# A nanobody against a YbaB/EbfC family nucleoid-associated protein

The target is a YbaB/EbfC family nucleoid-associated protein from Anaplasmataceae.

Target sequence: MPFDDQKFFDLQNAIKKKLGEFRAHQEPKSFDGQSLGGRVRVKIVLSNFLEYKVQEVRVDPSVLEGEAFMVEDLIKAAFDDAFRKSVEHNKGLISSLMSFHF

Starting nanobody, numbered sequentially along the chain: QVQLVESGGGLVQPGGSLRLSCAASRSISSFAYVGWYRQAPGKERESVASHEGGGIIRYADSVKGRFTISRDNAKNTVYLQMNSLKPEDTAVYYCTTFLYRGRGFSWGQGTQVTVSS

Co-folded model of the target and the binder:
């Protein structure tokens, strides 16, 4: 086999192996977010590194007596809290990927 | 029921500072949430800063690094320190709170902040 063909095949296999390792570490993980002392709660699930799904949104009835823009802001704050946690969880994985050499 | 009275608004030049005060009719230790919102003419009321029980503080991106929310339990007062003011900070500023044992939100009457040269 030509030298270039063998190097390309070896590189493909290295990439496939590394992707498999990332997939094994990409088991679905949930992140809870909250605002107003837990009276607004959300749950998001991250899978396959980049796939987010909203699993739950809970708003205490006492909060719903507020103006719509207040409720919206508190829900946004709860999601920001959940996403912040997911970003911190993924930083180690991203750093490992960025250090990968071909 | 909580009564909230804002003060400290006024006219200031760009780059200037103001400190808004929100005096409460009951102990601020009973607040699960205190917040500052603002509303410019023709715009929706928007969040500026908030302070929850447990010490969680949030700021709008447009004011982060320039504004500071704080509280003084002895004076029953919540503050918004506004530094490096810009013309886009011109608005009526409102204080709001949610009590640990309450329902819905209480609002003050608002105080005008105008940033103009």
């Amino acid at each position: 086999m030509p030298f270039d063909d063998q190097k390309f095949f070896d590189l493909q296999n290295a990439i496939k192996k590394k992707l498999g390792e990332f997939r094994a570490h990409q088991e679905p993980k949930s992140f809870d977010g909250q605002s107003l002392g837990g009276r607004v709660r959300v749950k998001i699930v991250l899978s396959n590194f980049l796939e987010y799904k909203v699993q739950e949104v809970r708003v205490d009835p006492s909060v719903l007596e507020g103006e719509a823009f207040m409720v919206e802001d508190l829900i946004k704050a709860a999601f920001d809290d959940a996403f912040r946690k997911s970003v911190e969880h993924n930083k180690g994985l991203i750093s490992s990927l960025m250090s990968f050499h071909f | 029921q909580v009564q909230l009275v804002e003060s400290g608004g006024g006219l200031v030049q760009p780059g200037g500072s103001l400190r808004l005060s929100c005096a409460a009719s009951r102990s601020i230790s009973s607040f699960a949430y205190v917040g500052w919102y603002r509303q410019a003419p023709g715009k929706e009321r928007e969040s500026v800063a908030s302070h929850e029980g447990g010490g969680i503080i949030r700021y709008a991106d447009s004011v982060k690094g320039r504004f500071t929310i704080s509280r003084d339990n002895a004076k029953n007062t919540v503050y918004l320190q506004m530094n490096s003011l810009k013309p886009e900070d011109t608005a009526v500023y409102y204080c709001t709170t949610f009590l640990y044992r309450g329902r819905g939100f209480s609002w003050g009457q608002g105080t005008q902040v105008t940033v103009s040269s």

All structures and outcomes described here are computed, and none has been tested experimentally.

## CDR1 and CDR2 at the target's Leu36 loop

The first trial changes binder Ala32 to Leu in CDR1 and Tyr100 to Arg in CDR3. Ala32 only grazes target Leu36 and Arg39, while the backbone of Tyr100 hydrogen-bonds to Arg39. Predicted affinity increases, and this design becomes the template on which further edits are made. Leu32 rests against both target residues, and Arg100 keeps the backbone bond. The longer leucine may fill space that alanine leaves open, although either edit could be responsible.

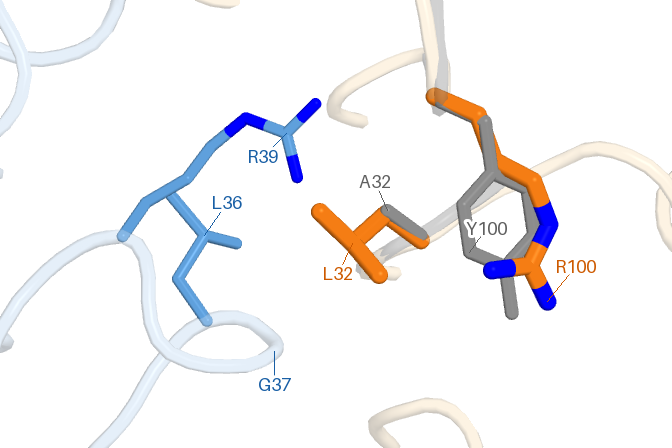
Ala32 to Leu and Tyr100 to Arg beside target Leu36, Gly37 and Arg39, with old side chains gray, new ones orange and target residues blue. Here and below, any dashes link polar atoms that lie close in one sampled model; only those that persist from model to model count as bonds in the text.

Trial 2 changes Tyr33 to Ile and, in CDR2, Glu52 to Gln. Tyr33 lies against target Leu36 and Met70; Glu52 touches target Ser35 and hydrogen-bonds to the Leu36 backbone. The modelled interface deteriorates. Gln52 keeps the bond but leaves Ser35, and Ile33 touches only Leu36, suggesting that it is too short to bridge the target's loop and helix.

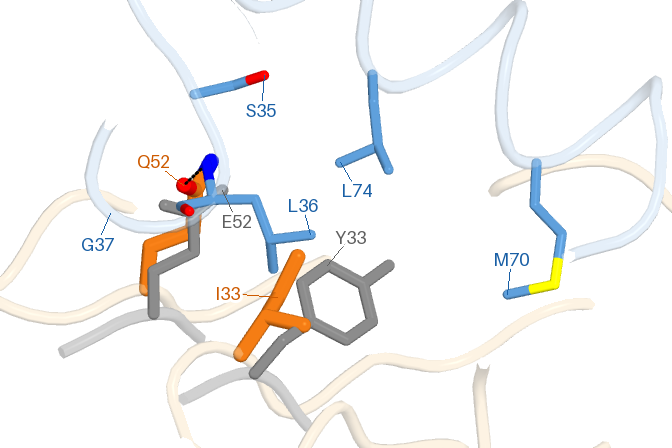
Tyr33 to Ile and Glu52 to Gln near target Ser35, Leu36 and Met70.

Trial 3 combines Leu32 to Phe, Arg58 to Lys in CDR2 and Gly104 to Ala in CDR3. In the template, Leu32 meets target Leu36 and Arg39, Arg58 meets target Ala77, and Gly104 shares a backbone-to-backbone hydrogen bond with target Ser62. Predicted binding is greatly reduced. The nanobody cannot be placed reliably, so there are no contacts to explain the loss.

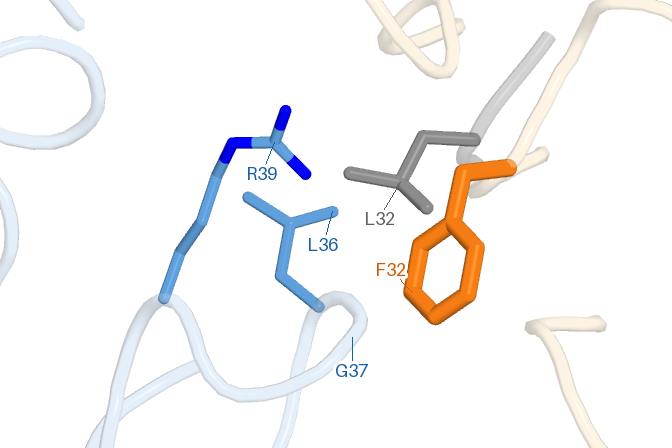
Leu32 to Phe beside target Leu36, Gly37 and Arg39.

Two of those positions return in trial 4, with Leu32 to Tyr at the target's Leu36 and Arg39, and Arg58 to Pro at its Ala77. Predicted affinity is far lower, again without a dependable binding geometry. A ring may be too bulky at 32, but both aromatic variants also lack Arg58, and proline could distort the backbone there.

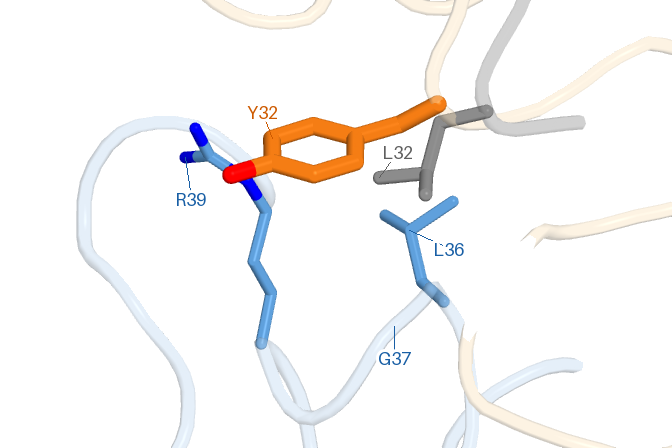
Leu32 to Tyr beside target Leu36, Gly37 and Arg39.

Trial 5 changes Leu32 to Ala, at the same target pair, and Val34 to Thr, at a position without persistent target contact. Predicted binding is essentially unchanged, and the template stays. Ala32 merely brushes Leu36 and Arg39, Thr34 remains out of contact, and binder Tyr33 gains target Leu74. Unless Thr34 compensates, the leucine's packing is probably worth little, which leaves Arg100 a plausible contributor to the first gain.

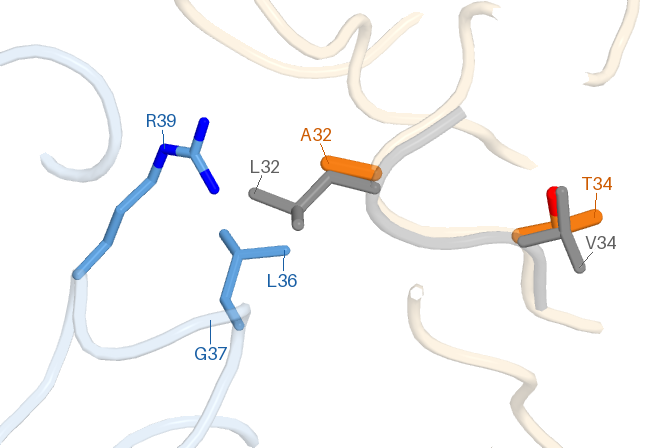
Leu32 to Ala and Val34 to Thr near target Leu36 and Arg39.

## CDR3 against the target's Arg39 and Ser62

Trial 6 changes Phe98 to Leu and Gly104 to Asp. Phe98 spans target Leu36, Arg39, Ser62 and Val63, and Gly104 makes the backbone bond to Ser62. The variant underperforms in silico. Leu98 retains only Leu36, while Asp104 loses the bond and sits close to target Glu65. Reduced packing and repulsion between the acids are both reasonable explanations.

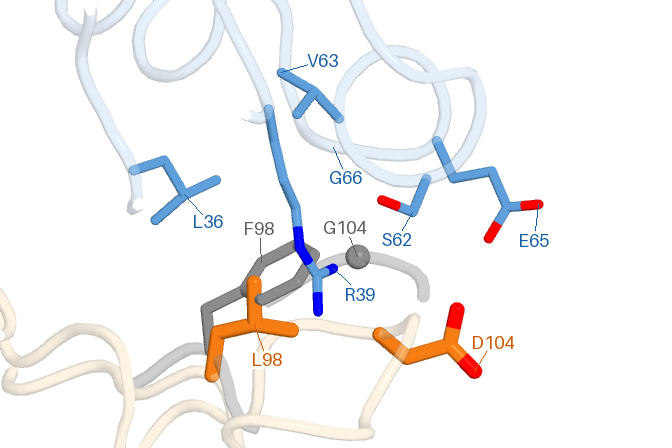
Phe98 to Leu and Gly104 to Asp among target Leu36, Arg39, Ser62, Val63 and Glu65.

In trial 7 the edits are Tyr33 to Leu, Phe98 to Ile and Gly104 to Ser. They replace the ring over target Leu36 and Met70, the ring reaching from Leu36 to Val63, and the glycine bonded to Ser62. Predicted affinity decreases sharply. Both aliphatic residues touch only Leu36, Ser104 just skims target Glu65, and binder Arg100 loses its bond to target Arg39. Hydrophobicity alone apparently cannot replace the reach of the rings.

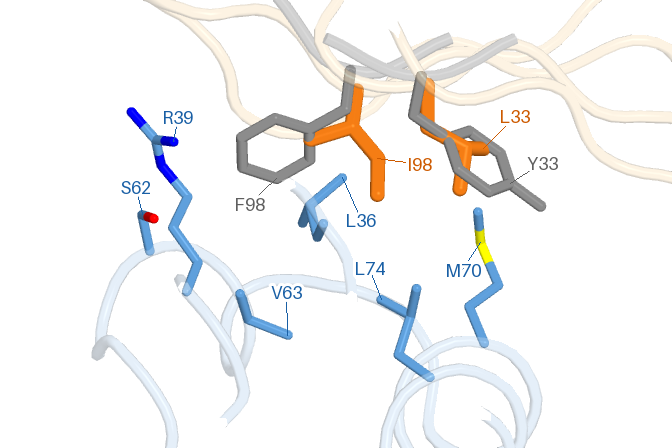
Tyr33 to Leu and Phe98 to Ile near target Leu36, Arg39, Val63 and Met70.

Trial 8 makes the edits Glu52 to Leu, Phe98 to Trp and Gly104 to Leu. Glu52 holds the target's Ser35 and Leu36, Phe98 covers the patch around its Arg39 and Val63, and Gly104 bonds to its Ser62. The modelled interface deteriorates markedly. Leu52 moves to target Ala77, Trp98 keeps only Leu36 and Val63, and Leu104 lies against target Glu65 without the Ser62 bond. The larger side chains may keep CDR3 from seating closely.

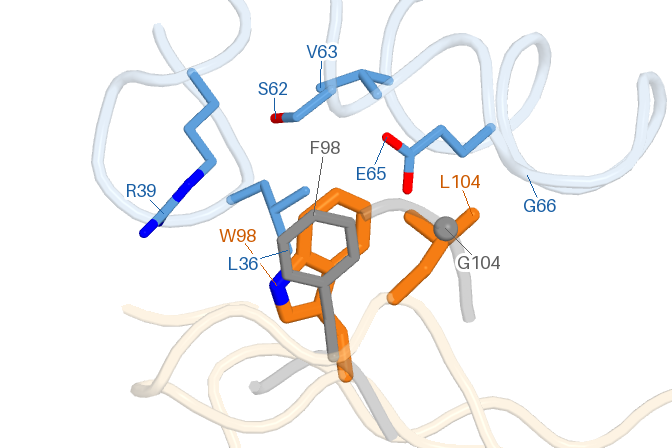
Phe98 to Trp and Gly104 to Leu near target Leu36, Ser62, Val63 and Glu65.

Trial 9 pairs Thr96 to Asn with Gly104 to Val. Thr96, at the base of CDR3, has marginal contact with target Met70, while Gly104 has its bond to Ser62. Predicted affinity is much lower. Asn96 meets Met70 and Val104 meets target Gly66, but the Ser62 bond disappears, as does the salt bridge from binder Arg103 to target Glu65. Glycine permits backbone shapes that other residues resist, so a side chain here may displace the loop.

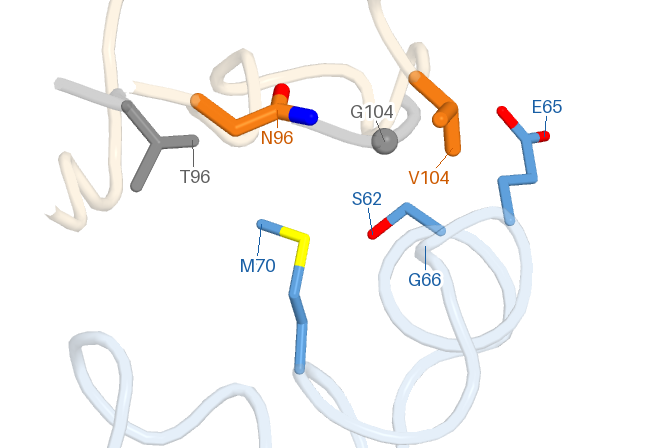
Thr96 to Asn and Gly104 to Val near target Ser62, Glu65, Gly66 and Met70.

## The target helix from Phe69 to Asp80

Trial 10 changes Glu52 to Leu, Thr96 to Tyr and Leu99 to Phe. Glu52 engages target Ser35 and Leu36, Thr96 grazes target Met70, and Leu99 has no lasting contact. The design outperforms the template in silico and replaces it. The nanobody shifts: Tyr96 covers target Phe69 and Met70, Leu52 meets target Asp73, and Phe99 brushes target Arg39. Binder Tyr33 gains target Leu74 and a hydrogen bond to Asp73, while binder Tyr37 loses its own bond to Asp73. A ring on the hydrophobic Phe69 and Met70 surface is a plausible benefit, though no edit is isolated. Leu52 also appeared in trial 8, so its companions evidently matter.

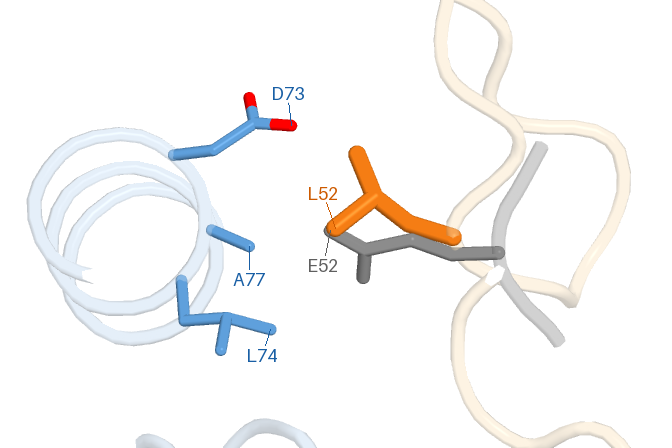
Glu52 to Leu near target Asp73, Leu74 and Ala77, with the old binder laid onto the new pose.

Trial 11 changes Phe99 to Tyr and Phe105 to Lys. Phe99 is at the edge of target Arg39, whereas Phe105 lies across target Val63, Gly66, Met70 and Leu74. Predicted binding is reduced. Tyr99 loses contact, and Lys105 keeps only Gly66 while forming a salt bridge with target Glu67, which binder Arg45 gives up. The exchanged ion pair probably does not repay the lost hydrophobic packing.

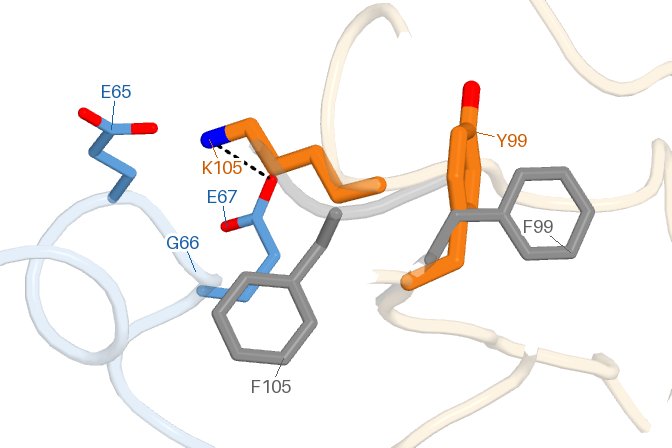
Phe99 to Tyr and Phe105 to Lys, with target Glu65, Gly66 and Glu67 drawn and the old binder laid onto the new pose.

Trial 12 combines Arg58 to Tyr, Tyr96 to Gly and Phe99 to Leu. Arg58 now forms salt bridges with target Asp73 and Asp80 and lies against target Lys76 and Ala77. Tyr96 covers Phe69 and Met70, and Phe99 brushes Arg39. Predicted affinity decreases steeply. Leu99 stays marginal, and Tyr58 makes hydrogen bonds along the helix but cannot supply the positive charge. Gly96 touches nothing, and binder Tyr33 loses Asp73. The missing salt bridges and the missing ring could both contribute.

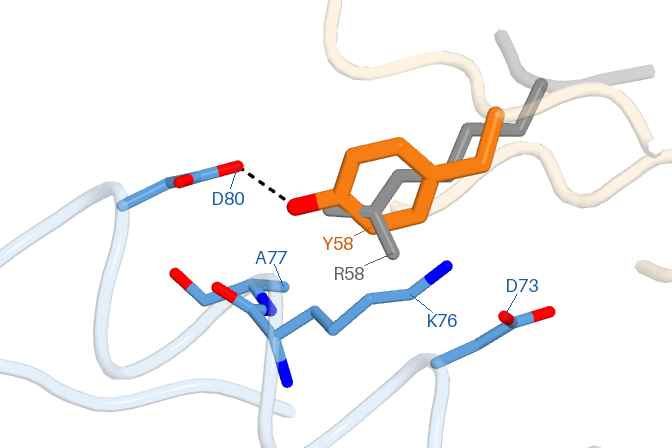
Arg58 to Tyr beside target Asp73, Lys76, Ala77 and Asp80.

## The CDR loops across strand and helices

Trial 13 changes Phe98 to Trp, Arg101 to Leu and Gly104 to Ser. Phe98 contacts target Leu36, Arg39 and Ser62; Arg101 and Gly104 only skim Arg39 and Ser62, respectively. The modelled interface deteriorates severely. Trp98 keeps the old contacts and adds target Val63, while Leu101 and Ser104 have no steady contact. These changes do not explain so large a loss, although an altered loop shape might.

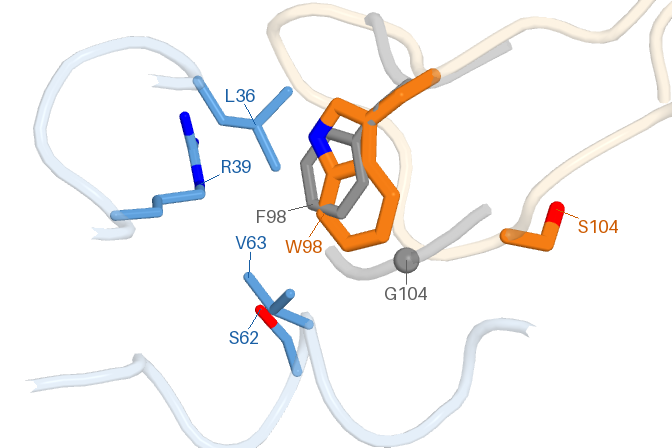
Phe98 to Trp and Gly104 to Ser near target Leu36, Arg39, Ser62 and Val63.

The edits of trial 14 are Tyr33 to Phe and Phe105 to Val. Tyr33 touches target Leu36, Met70 and Leu74 and hydrogen-bonds to Asp73, while Phe105 extends from target Val63 to Leu74. The variant underperforms badly in silico, and its placement is uncertain. Removing the hydroxyl rules out that side-chain bond, and valine offers less surface, so either may weaken the hold on the helix.

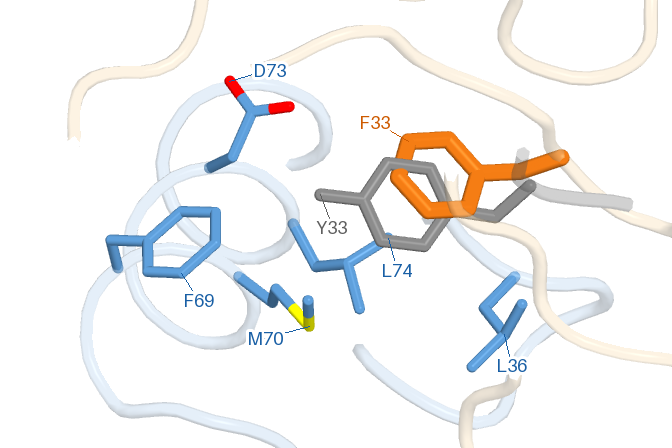
Tyr33 to Phe among target Leu36, Met70, Asp73 and Leu74.

Trial 15 changes Leu52 to Arg and Gly104 to Asn. Leu52 rests on target Asp73, and Gly104 lightly touches target Ser62. Predicted affinity is far lower, and no reliable complex emerges. Arginine might seem suited to the nearby aspartate, but its effect cannot be separated from another replacement of the glycine.

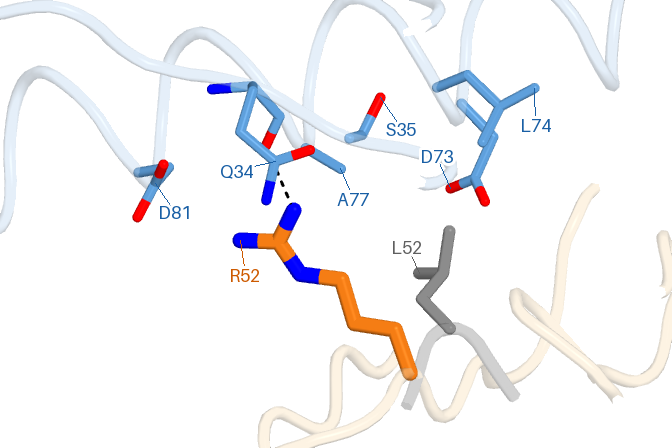
Leu52 to Arg near target Asp73, Leu74, Ala77 and Asp81.

Trial 16 makes the edits Arg100 to Tyr, Arg103 to Lys and Phe105 to Ser. Arg100 bonds through its backbone to target Arg39, Arg103 grazes target Ser62, and Phe105 covers the hydrophobic patch around target Met70. Predicted affinity decreases. The nanobody shifts, Tyr100 lies against Arg39 without the bond, Lys103 skims target Glu65, and Ser105 loses contact altogether. As with the other replacements at 105, losing the ring is a likely cost.

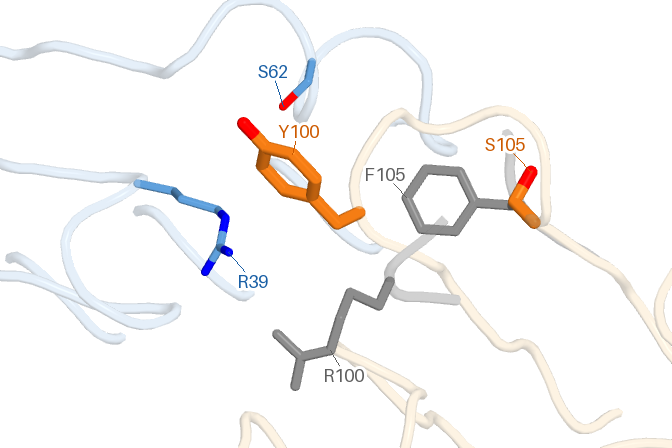
Arg100 to Tyr and Phe105 to Ser, with target Arg39 and Ser62 drawn and the old binder laid onto the new pose.

Trial 17 changes Phe31 to Leu and Arg101 to Glu. Phe31, in CDR1, makes no steady target contact, and Arg101 sits at the fringe of target Arg39. Predicted affinity is higher, and the design becomes the template. Leu31 remains out of contact, Glu101 still only brushes Arg39, and binder Leu52 leaves target Asp73. The contacts do not account for the gain. A negative charge may suit the neighborhood of Arg39, but no salt bridge appears, and Leu31 could act indirectly.

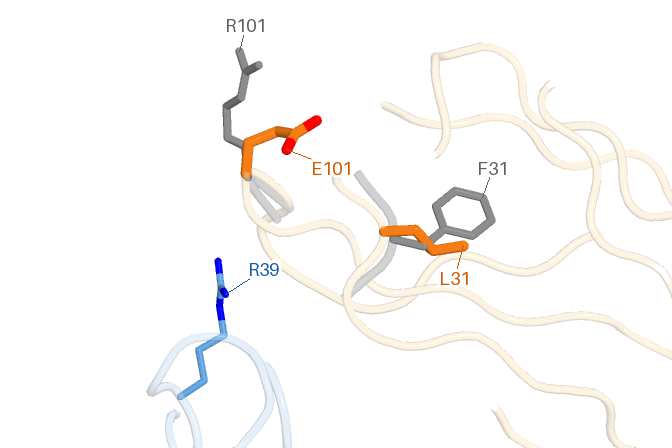
Phe31 to Leu and Arg101 to Glu, with target Arg39 drawn.

Trial 18 changes Tyr96 to Val and Phe98 to Asp. The first ring covers target Phe69 and Met70, and the second touches target Leu36, Arg39 and Ser62. Predicted binding is drastically reduced, with no trustworthy placement of the nanobody. Any attraction between aspartate and Arg39 presumably fails to offset the loss of both aromatic surfaces.

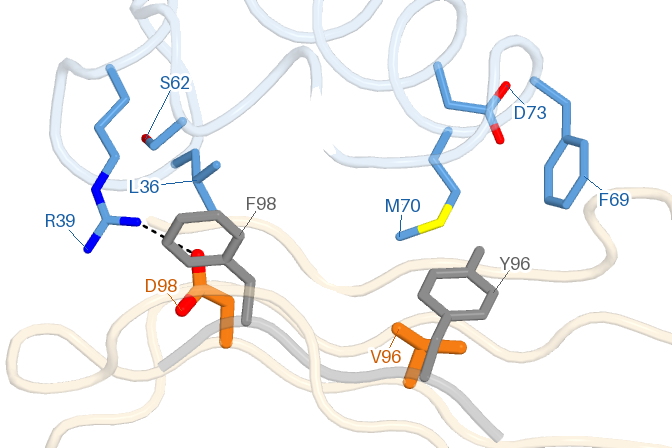
Tyr96 to Val and Phe98 to Asp near target Leu36, Arg39, Phe69 and Met70.

## What the target wants from a binder

The best design is that of trial 17. It carries Phe31 to Leu, Ala32 to Leu, Glu52 to Leu, Thr96 to Tyr, Leu99 to Phe, Tyr100 to Arg and Arg101 to Glu. Its predicted affinity is much higher than that of the starting nanobody, although confidence in the modelled interface is only moderate.

Final sequence: QVQLVESGGGLVQPGGSLRLSCAASRSISSLLYVGWYRQAPGKERESVASHLGGGIIRYADSVKGRFTISRDNAKNTVYLQMNSLKPEDTAVYYCYTFFREGRGFSWGQGTQVTVSS

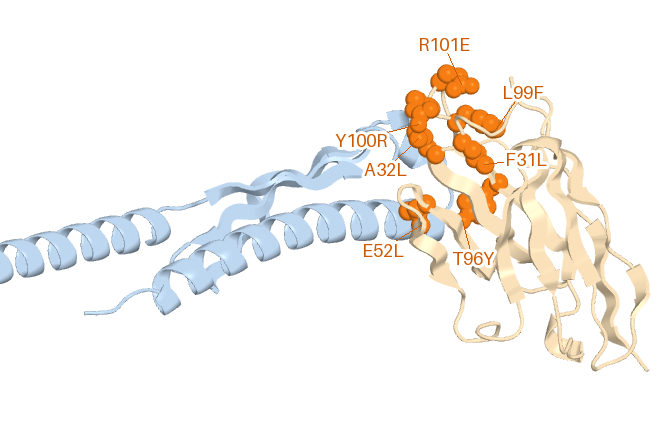
The final complex, with the target pale blue, the binder pale orange and side chains that differ from the start as orange spheres.

The predictions favor aromatic side chains over the target's hydrophobic surface. Binder Tyr33 spans target Leu36, Met70 and Leu74, while binder Tyr96 and framework Tyr37 cover target Phe69 and Met70. Binder Phe98 fits against target Leu36, Arg39 and Ser62, and binder Phe105 against target Val63, Gly66 and Met70.

Around this core, the favored design supplies polar partners. Binder Tyr33 and Ser50 hydrogen-bond to target Asp73, binder Arg58 pairs with target Asp73 and Asp80, and binder Arg45 pairs with target Glu67. The backbones of binder Arg100 and Gly102 hold target Arg39, and the model may prefer an acid nearby at binder position 101.

Because the edits always came in groups, the cautions are inferences. The predictions argue against smaller or charged replacements for the rings at binder positions 33, 96, 98 and 105, against tryptophan at 98 or an aromatic residue at 32, and against giving up Arg58. Most consistently, they favor keeping binder Gly104, since every design with a side chain there underperforms in silico.